# A nanobody on the helical face of an OmpR/PhoB-type domain

The binder covers a largely helical face of an OmpR/PhoB-type domain-containing protein from Bacillota. Lysines and aspartates lie among nonpolar side chains here, with loops at the edges. All structures and binding effects described here come from computation, not from laboratory measurement.

Target sequence: MNPVEIDKHIFYDPEQKKLICDHKTIELTPYQTKILDLLVKADGHVVLRKDLMIALWQTEQYIGAGTLTTHISRLRQKLKKETGTPIICTAKGKGYYVPQTVEK

Starting nanobody: QVKLQESGGGLVQPGESLTLSCAVSVRYFSLVPLGWYRQAPGKQREMVASIDTFGGTRYLDSVKGRFTVSRDNTKNTVKLQMNSLKPEDTAIYYCNALDLVRGRLVQYWGQGTQVTVSS

Here is the predicted structure of the unmutated complex.
């Protein structure tokens, strides 16, 4: 199991569900971990809002759009605070993505 | 290629139990939401149970308390424990996986396994 480099000096370990910045582990809530798992698994592709909602809650009808937006906003704020970058990008009108490092 | 293979179906008497198992071949199994659906003849396919990547579960109301879904991320399997089976549970049971392919959710289905509860 290999941690995924998602930015300079920032690694995500999908097996242990841990984010690591400059050798320090960043604690995430269960929802924050699940969101990051899904976005990193997408290999830099945009995950549509509806697809993310279905993957998280297995329904797009039960959880309002504000619930997803709230979780994304809190995660971006935490990542910015802990690592200096929000990491998660918005594709306006579509969804979210985590850019992949493609040097490999 | 994602592949799902169900097993464990069969013919049982009312009140008996069965365990269905699904072997899932996918790149990152621990990141894949999984579920069990069923379809009786002449009826629409319906979700029976689902399990997300955190182990959170959801159940059809009519099976709640009788069925238990679980996943084993080391063996890449999802199981459905079916207790107190009733004739109404007779159906083909399908394993389902939701995998992200290039950022889009794709549903993958097994071929199904028959569960028959005699009346």
């Amino acid at each position: 199991m290999n941690p995924v480099e998602i930015d300079k000096h920032i690694f995500y370990d999908p097996e242990q569900k841990k984010l690591i910045c400059d050798h320090k582990t960043i604690e995430l809530t269960p929802y924050q971990t699940k969101i990051l798992d899904l976005l990193v698994k997408a290999d830099g592709h945009v995950v549509l809002r509806k697809d993310l909602m279905i993957a998280l809650w297995q329904t797009e009808q039960y959880i309002g759009a504000g619930t997803l937006t709230t979780h994304i906003s809190r995660l971006r704020q935490k990542l910015k605070k802990e690592t200096g970058t929000p990491i998660i990008c918005t594709a306006k009108g579509k969804g979210y993505y985590v850019p992949q490092t493609v040097e490999k | 290629q994602v592949k799902l293979q169900e097993s464990g179906g069969g013919l049982v008497q009312p009140g008996e139990s069965l365990t269905l198992s699904c072997a899932v071949s996918v790149r990152y199994f621990s990141l894949v939401p999984l579920g069990w659906y069923r379809q009786a003849p002449g009826k629409q396919r319906e979700m029976v149970a689902s399990i997300d990547t955190f182990g959170g579960t959801r159940y059809l109301d009519s099976v709640k308390g009788r069925f238990t879904v679980s996943r084993d991320n080391t063996k890449n399997t999802v199981k459905l424990q079916m207790n107190s089976l009733k004739p109404e549970d007779t159906a083909i049971y399908y394993c389902n996986a939701l995998d992200l392919v290039r950022g889009r959710l794709v549903q993958y289905w097994g071929q199904g396994t028959q569960v028959t509860v005699s009346s």

Numbering runs sequentially along each chain and follows no antibody scheme. Each variant is built on the reference, the best design so far, and compared with it. Swaps are carried forward only when a variant becomes the reference.

## CDR2 and the loops of the target

If lysine is put in place of the binder's Arg58, the binder is predicted to bind equally well. The CDR2 arginine hydrogen-bonds to the backbone of target Trp57, whereas lysine only grazes target Trp57, Gln58 and Thr59. That bond appears dispensable, and the starting design remains the reference.

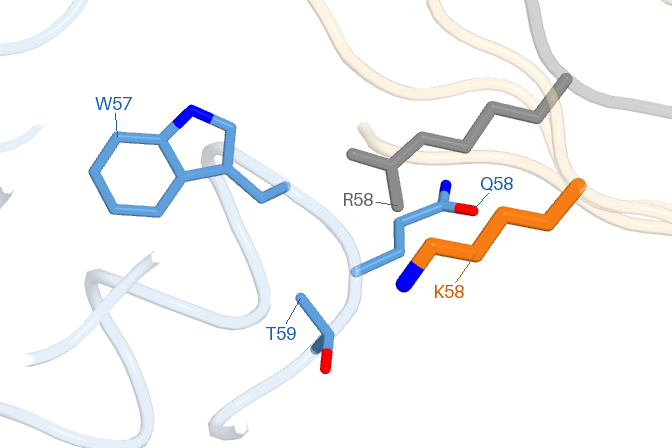
Lysine (orange) in place of binder Arg58 (gray), with target Trp57, Gln58 and Thr59 (blue). The close-ups each come from a single predicted structure, whose polar contacts are dashed; the text follows the consensus of the predictions, so the two can differ.

If the binder takes lysine in place of Arg102, in CDR3, the complex is expected to form as readily. Both long, positive side chains rest against target His45, so the contact changes little. The reference stands.

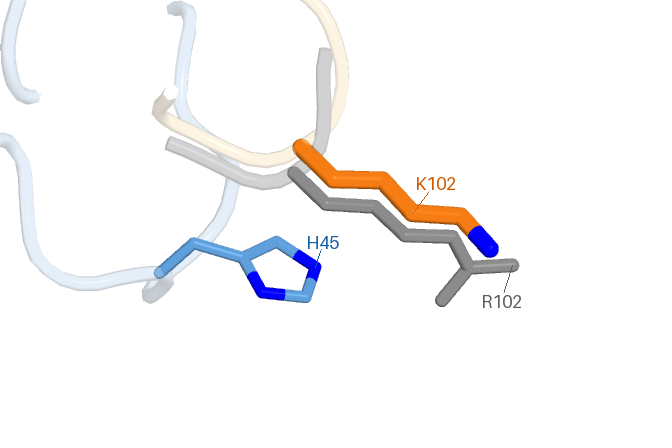
Lysine in place of binder Arg102, beside target His45.

Predicted outcome of arginine in place of the binder's Thr53: a less stable complex. This CDR2 threonine lightly touches target Lys34, and the variant has no reliable docking position. A long, positive side chain beside that lysine could bring both crowding and repulsion.

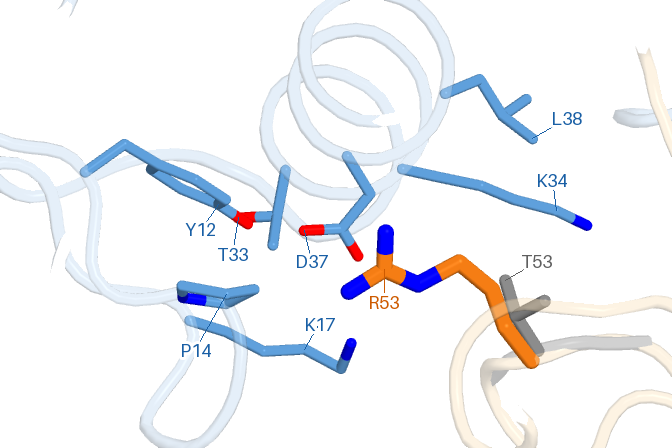
Arginine in place of binder Thr53, laid onto the earlier design's pose near target Thr33, Lys34, Asp37 and Leu38.

## CDR3 and its neighbours

The binder receives phenylalanine in place of Gly103, and the predicted result is a decline in binding. The glycine skims target Ala42, His45 through Leu48, and Asp51. The variant cannot be placed with confidence, but so close an approach suggests little room for a ring.

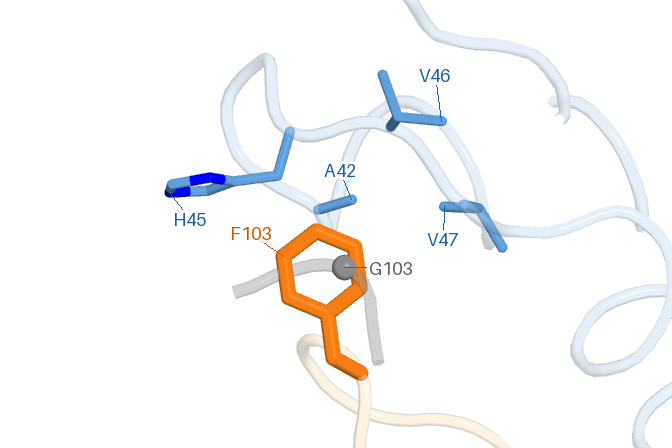
Phenylalanine in place of binder Gly103, with target Ala42, His45, Val46 and Val47.

If you put tryptophan in place of the binder's Leu105, predicted binding goes down. Leucine lies against target Asp51, Ile54 and Ala55, and its backbone hydrogen-bonds to Asp51. Tryptophan's position is uncertain; its double ring may be hard to accommodate in this arrangement.

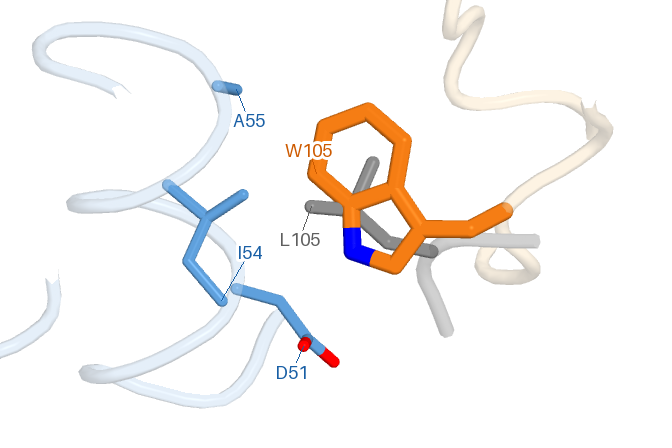
Tryptophan in place of binder Leu105, with target Asp51, Ile54 and Ala55.

Computed consequence of tryptophan in place of the binder's Asp99: weakened binding. Aspartate forms a salt bridge with target Lys41, which a neutral ring cannot reproduce. No dependable pose emerges, so lost charge and added bulk are both possible causes.

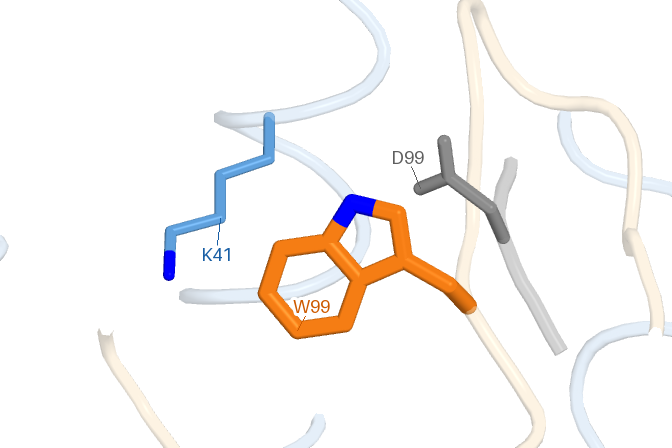
Tryptophan in place of binder Asp99, beside target Lys41.

If the binder carries asparagine in place of Ser50, phenylalanine in place of Leu100 and glycine in place of Leu105, it is predicted to bind worse. In the reference, the CDR2 serine hydrogen-bonds to target Gln58, Leu100 meets target Leu38, and Leu105 covers target Ile54 and Ala55. Glycine leaves no side chain for that patch, but the variant's pose is unresolved and no single swap can be blamed.

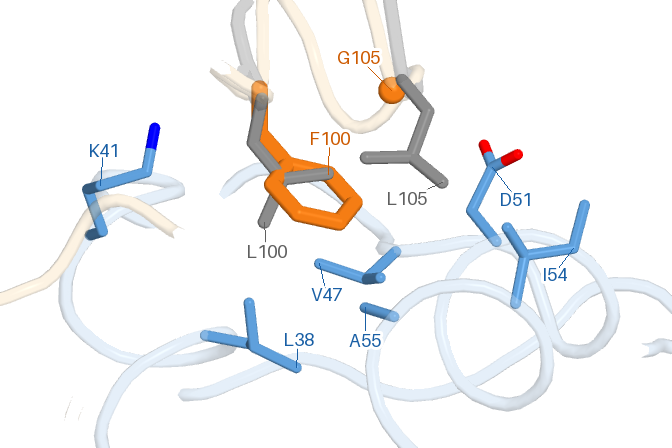
Phenylalanine and glycine in place of binder Leu100 and Leu105, with target Leu38, Lys41, Val47, Asp51, Ile54 and Ala55.

If the binder takes serine in place of Gly103, the complex is expected to form less readily. Even this small side chain, where glycine skirts the target's His45 loop, leaves the docking uncertain. The site may be very tight, or CDR3 may need a backbone shape that glycine adopts most easily.

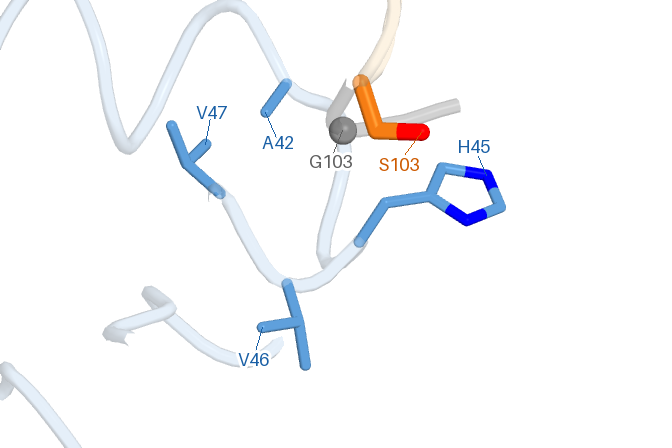
Serine in place of binder Gly103, with target Ala42, His45, Val46 and Val47.

Predicted outcome of tyrosine in place of the binder's Leu105: a destabilized complex. No trustworthy pose shows what replaces leucine's packing on target Asp51, Ile54 and Ala55. The ring may fit poorly with the loops as they sit in this reference.

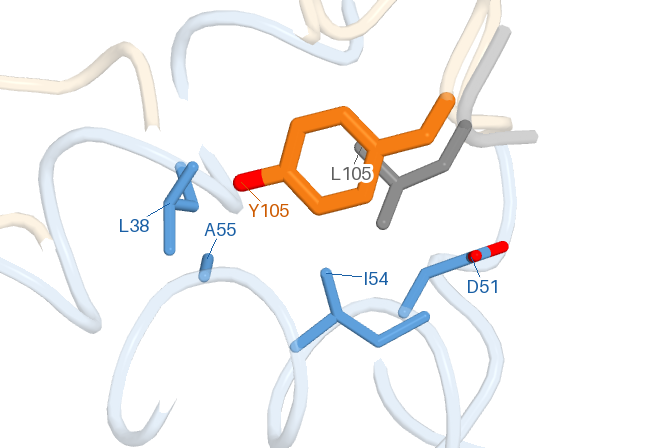
Tyrosine in place of binder Leu105, with target Leu38, Asp51, Ile54 and Ala55.

## Around the target's Lys34 and His45

The binder receives glutamine in place of Asp52, and modelled binding declines. This CDR2 aspartate leans on target Lys34 and forms a salt bridge with it. Glutamine is longer and neutral, and the variant finds no settled position, plausibly because that charge pairing is gone.

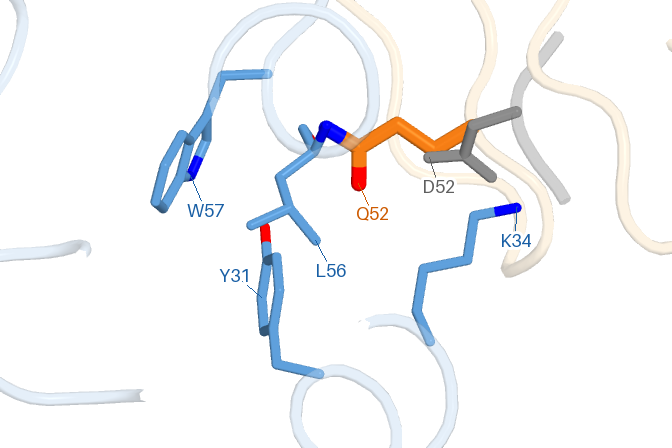
Glutamine in place of binder Asp52, with target Tyr31, Lys34, Leu56 and Trp57.

If you put aspartate in place of the binder's Gly103, predicted binding drops. Again no convincing pose replaces glycine's close approach to the target's His45 loop. Aromatic, small polar and acidic replacements all fare worse, which points to a need for glycine itself.

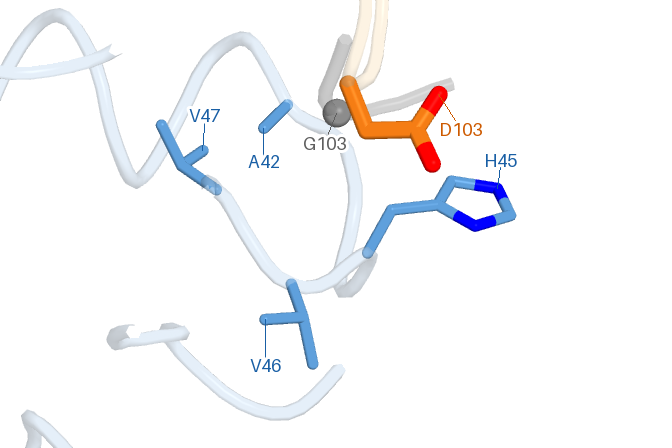
Aspartate in place of binder Gly103, with target Ala42, His45, Val46 and Val47.

Computed consequence of aspartate in place of the binder's Ser30: greatly strengthened binding. The CDR1 serine only brushes target Lys17, while aspartate forms a salt bridge with it and a backbone hydrogen bond to target Lys34. Binder Leu31 also gains packing on target Leu38. These gains seem to outweigh the nearby like charge of target Asp37, and this variant becomes the reference.

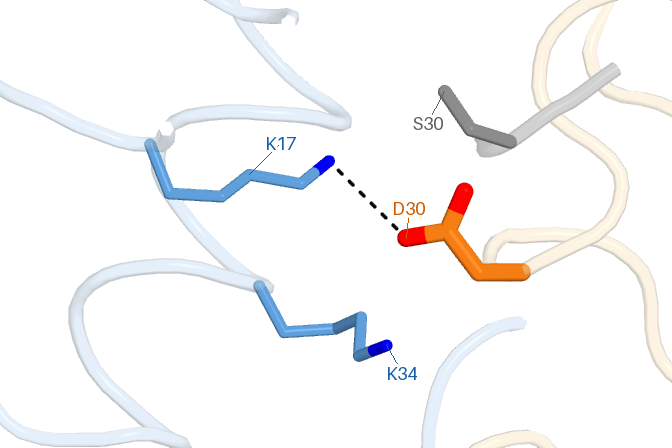
Aspartate in place of binder Ser30, with target Lys17 and Lys34.

## The target's Asp51 helix and the surrounding contacts

If the binder carries tryptophan in place of Tyr28, phenylalanine in place of Asp52 and tyrosine in place of Leu98, it is predicted to bind worse. In CDR1, tryptophan keeps tyrosine's contact with target Lys41 and adds Met1. Binder Asp52 rests on target Gln58 in this reference, and phenylalanine extends that contact to Ile54. Binder position 98, in CDR3, hardly reaches target Ile54 either way.

Elsewhere, binder Thr53 leaves target Lys34 and binder Arg58 loses its bond to the target's Trp57 backbone, though binder Asp30 moves clear of target Asp37. The rings may unsettle their neighbours, but their separate effects are unknown.

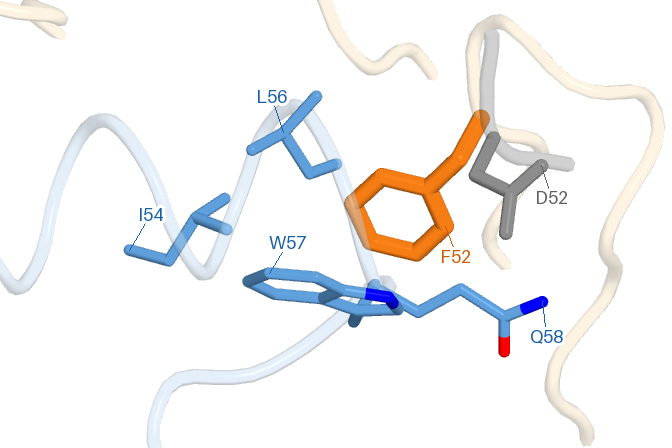
Phenylalanine in place of binder Asp52, with target Ile54, Leu56, Trp57 and Gln58.

If the binder, now carrying Asp30, takes tyrosine in place of Leu105, the complex is expected to form more readily. Tyrosine keeps leucine's packing on target Asp51, Ile54 and Ala55 and adds a backbone hydrogen bond to Asp51 that this reference lacks. Binder Thr53 gains a bond to the target's Ala55 backbone, while binder Leu31 and Pro33 give up some packing.

The same swap hurt the starting design, so Asp30 may seat the binder in a way that admits the ring. This variant becomes the reference.

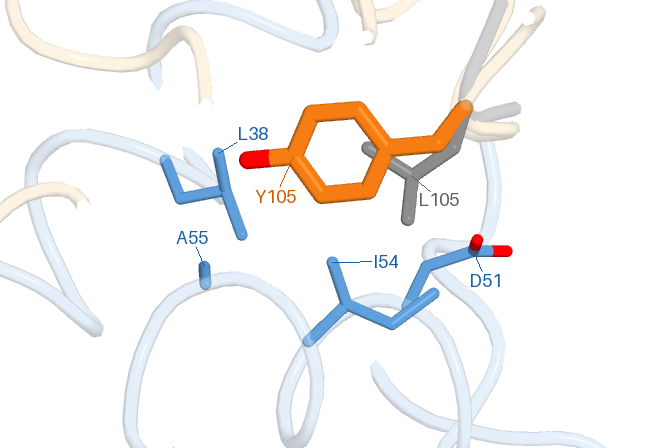
Tyrosine in place of binder Leu105 in the Asp30 design, with target Leu38, Asp51, Ile54 and Ala55.

Predicted outcome of lysine in place of the binder's Tyr105: a much less stable complex. Of tyrosine's partners, lysine keeps only target Ile54, losing Ala55 and both the packing and backbone bond at Asp51. Binder Thr53 loses its bond to target Ala55 and binder Arg104 leaves target Leu48, while CDR1 contacts rearrange. Despite the target aspartate nearby, this site seems to value nonpolar coverage over positive charge.

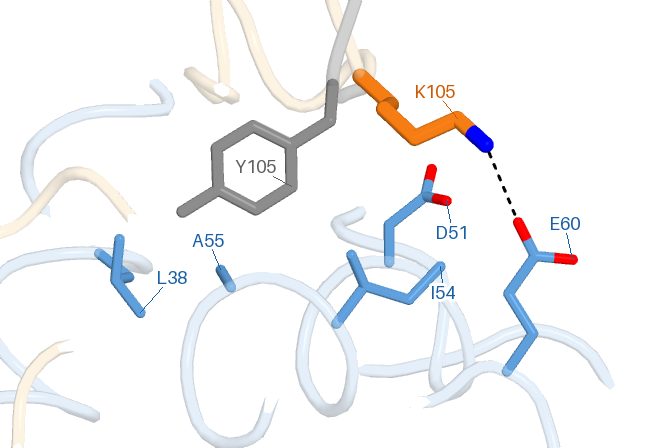
Lysine in place of binder Tyr105, with target Leu38, Asp51, Ile54, Ala55 and Glu60.

## Contacts across the three CDRs

The binder receives isoleucine in place of Thr53, aspartate in place of Gly55 and aspartate in place of Arg102, and the predicted result is a steep decline. Isoleucine packs against target Lys34 and Ala55 but lacks the hydroxyl for threonine's hydrogen bond. Binder position 55 makes no lasting target contact in either form, and position 102 still meets target His45.

Binder Asp30 loses its backbone bond to target Lys34 and binder Phe54 leaves target Pro30, while binder Arg58 gains a bond to the target's Gln58 backbone. These shifts do not clearly explain so large a loss or identify the swap responsible.

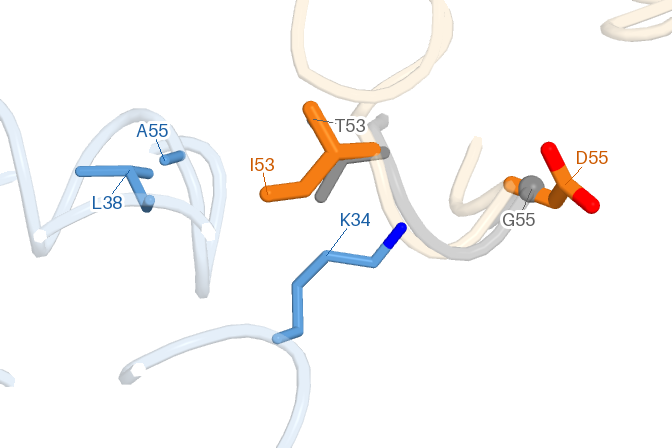
Isoleucine and aspartate in place of binder Thr53 and Gly55, with target Lys34, Leu38 and Ala55.

If you give the binder threonine in place of Tyr28, isoleucine in place of Thr53 and isoleucine in place of Tyr105, predicted binding goes up. Thr28 trades packing on target Met1 and Lys41 for a hydrogen bond to Lys41. Ile53 gives up the bond to target Ala55 and lies against target Lys34 and Leu56. Ile105 preserves tyrosine's contacts with a smaller nonpolar side chain.

Binder Asp30 adds a salt bridge to target Lys34, binder Leu31 shifts from target Lys41 to Asp37, and binder Pro33 regains target Ala55. Binder Ser50 and Phe54 lose contacts with target Gln58 and Pro30, respectively. Credit belongs to the combination, which becomes the reference.

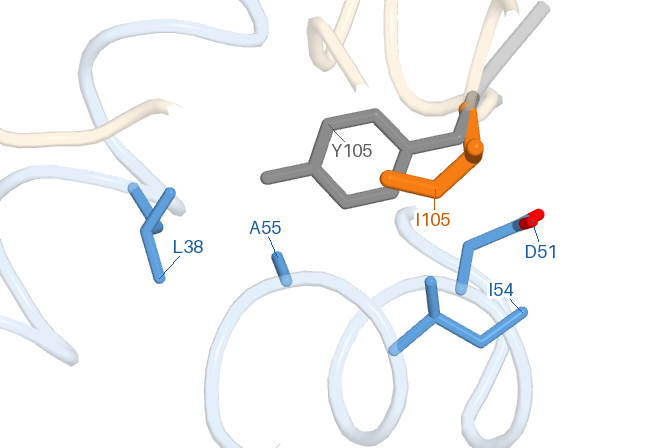
Isoleucine in place of binder Tyr105, with target Leu38, Asp51, Ile54 and Ala55.

Computed consequence of serine in place of the binder's Arg102: preserved binding. Serine still rests on target His45, suggesting that this contact needs neither length nor positive charge. The reference keeps arginine.

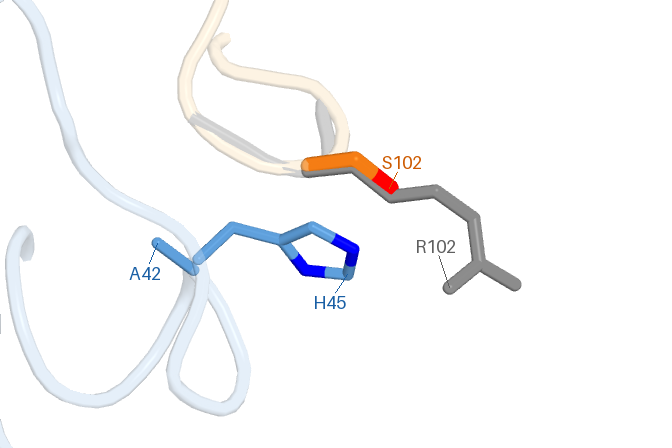
Serine in place of binder Arg102, with target Ala42 and His45.

If alanine is put in place of the binder's Leu100, the binder is predicted to bind far worse. Leucine spans target Leu38 and Val47, and the variant has no well-defined pose. A methyl group is probably too short to fill that hydrophobic site.

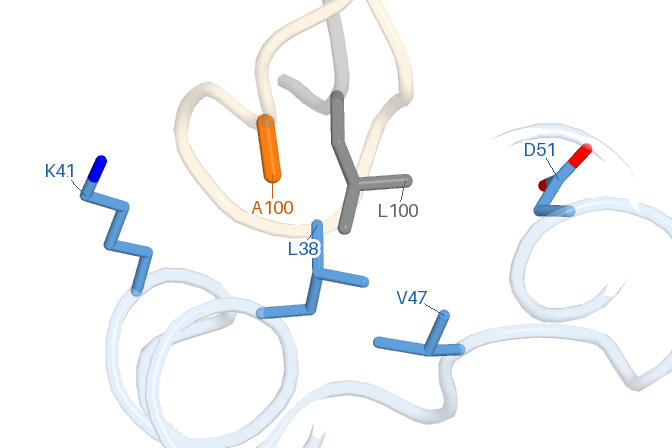
Alanine in place of binder Leu100, with target Leu38, Lys41, Val47 and Asp51.

## What the target wants from a binder

The best design overall carries Thr28, Asp30, Ile53 and Ile105. It is predicted to bind far better than the start, with a confidently modelled interface.

Final nanobody: QVKLQESGGGLVQPGESLTLSCAVSVRTFDLVPLGWYRQAPGKQREMVASIDIFGGTRYLDSVKGRFTVSRDNTKNTVKLQMNSLKPEDTAIYYCNALDLVRGRIVQYWGQGTQVTVSS

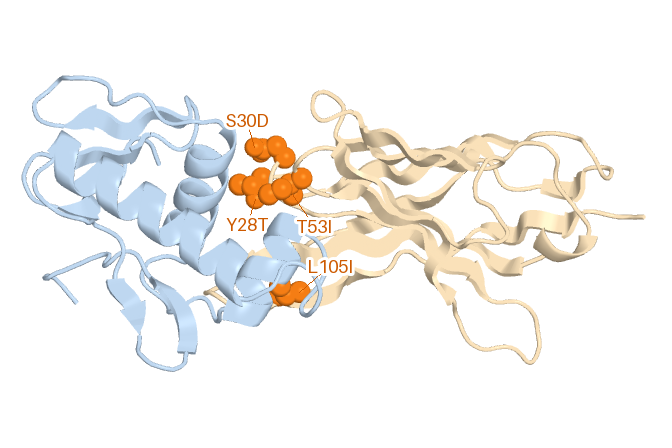
The whole final complex, with the target pale blue, the binder pale orange and side chains that differ from the start as orange spheres.

The predictions favor acidic side chains facing the target's lysines: binder Asp30 for Lys17 and Lys34, and binder Asp99 for Lys41. They also favor hydrophobic coverage, with binder Leu100 on target Leu38 and Val47, and binder position 105 on target Ile54 and Ala55. Isoleucine serves at 105 in the final combination, while tyrosine helps only with Asp30 present. Binder Thr28 and Ile53 are supported only as part of that combination, and binder Phe54, never varied, covers target Tyr31, Lys34, Leu56 and Trp57.

The predictions favor keeping binder Gly103 and Asp52, and they tolerate lysine at binder position 58 and lysine or serine at 102. In the designs where they were tried, they disfavor arginine at binder position 53, tryptophan at 99 or 105, lysine at 105 and alanine at 100.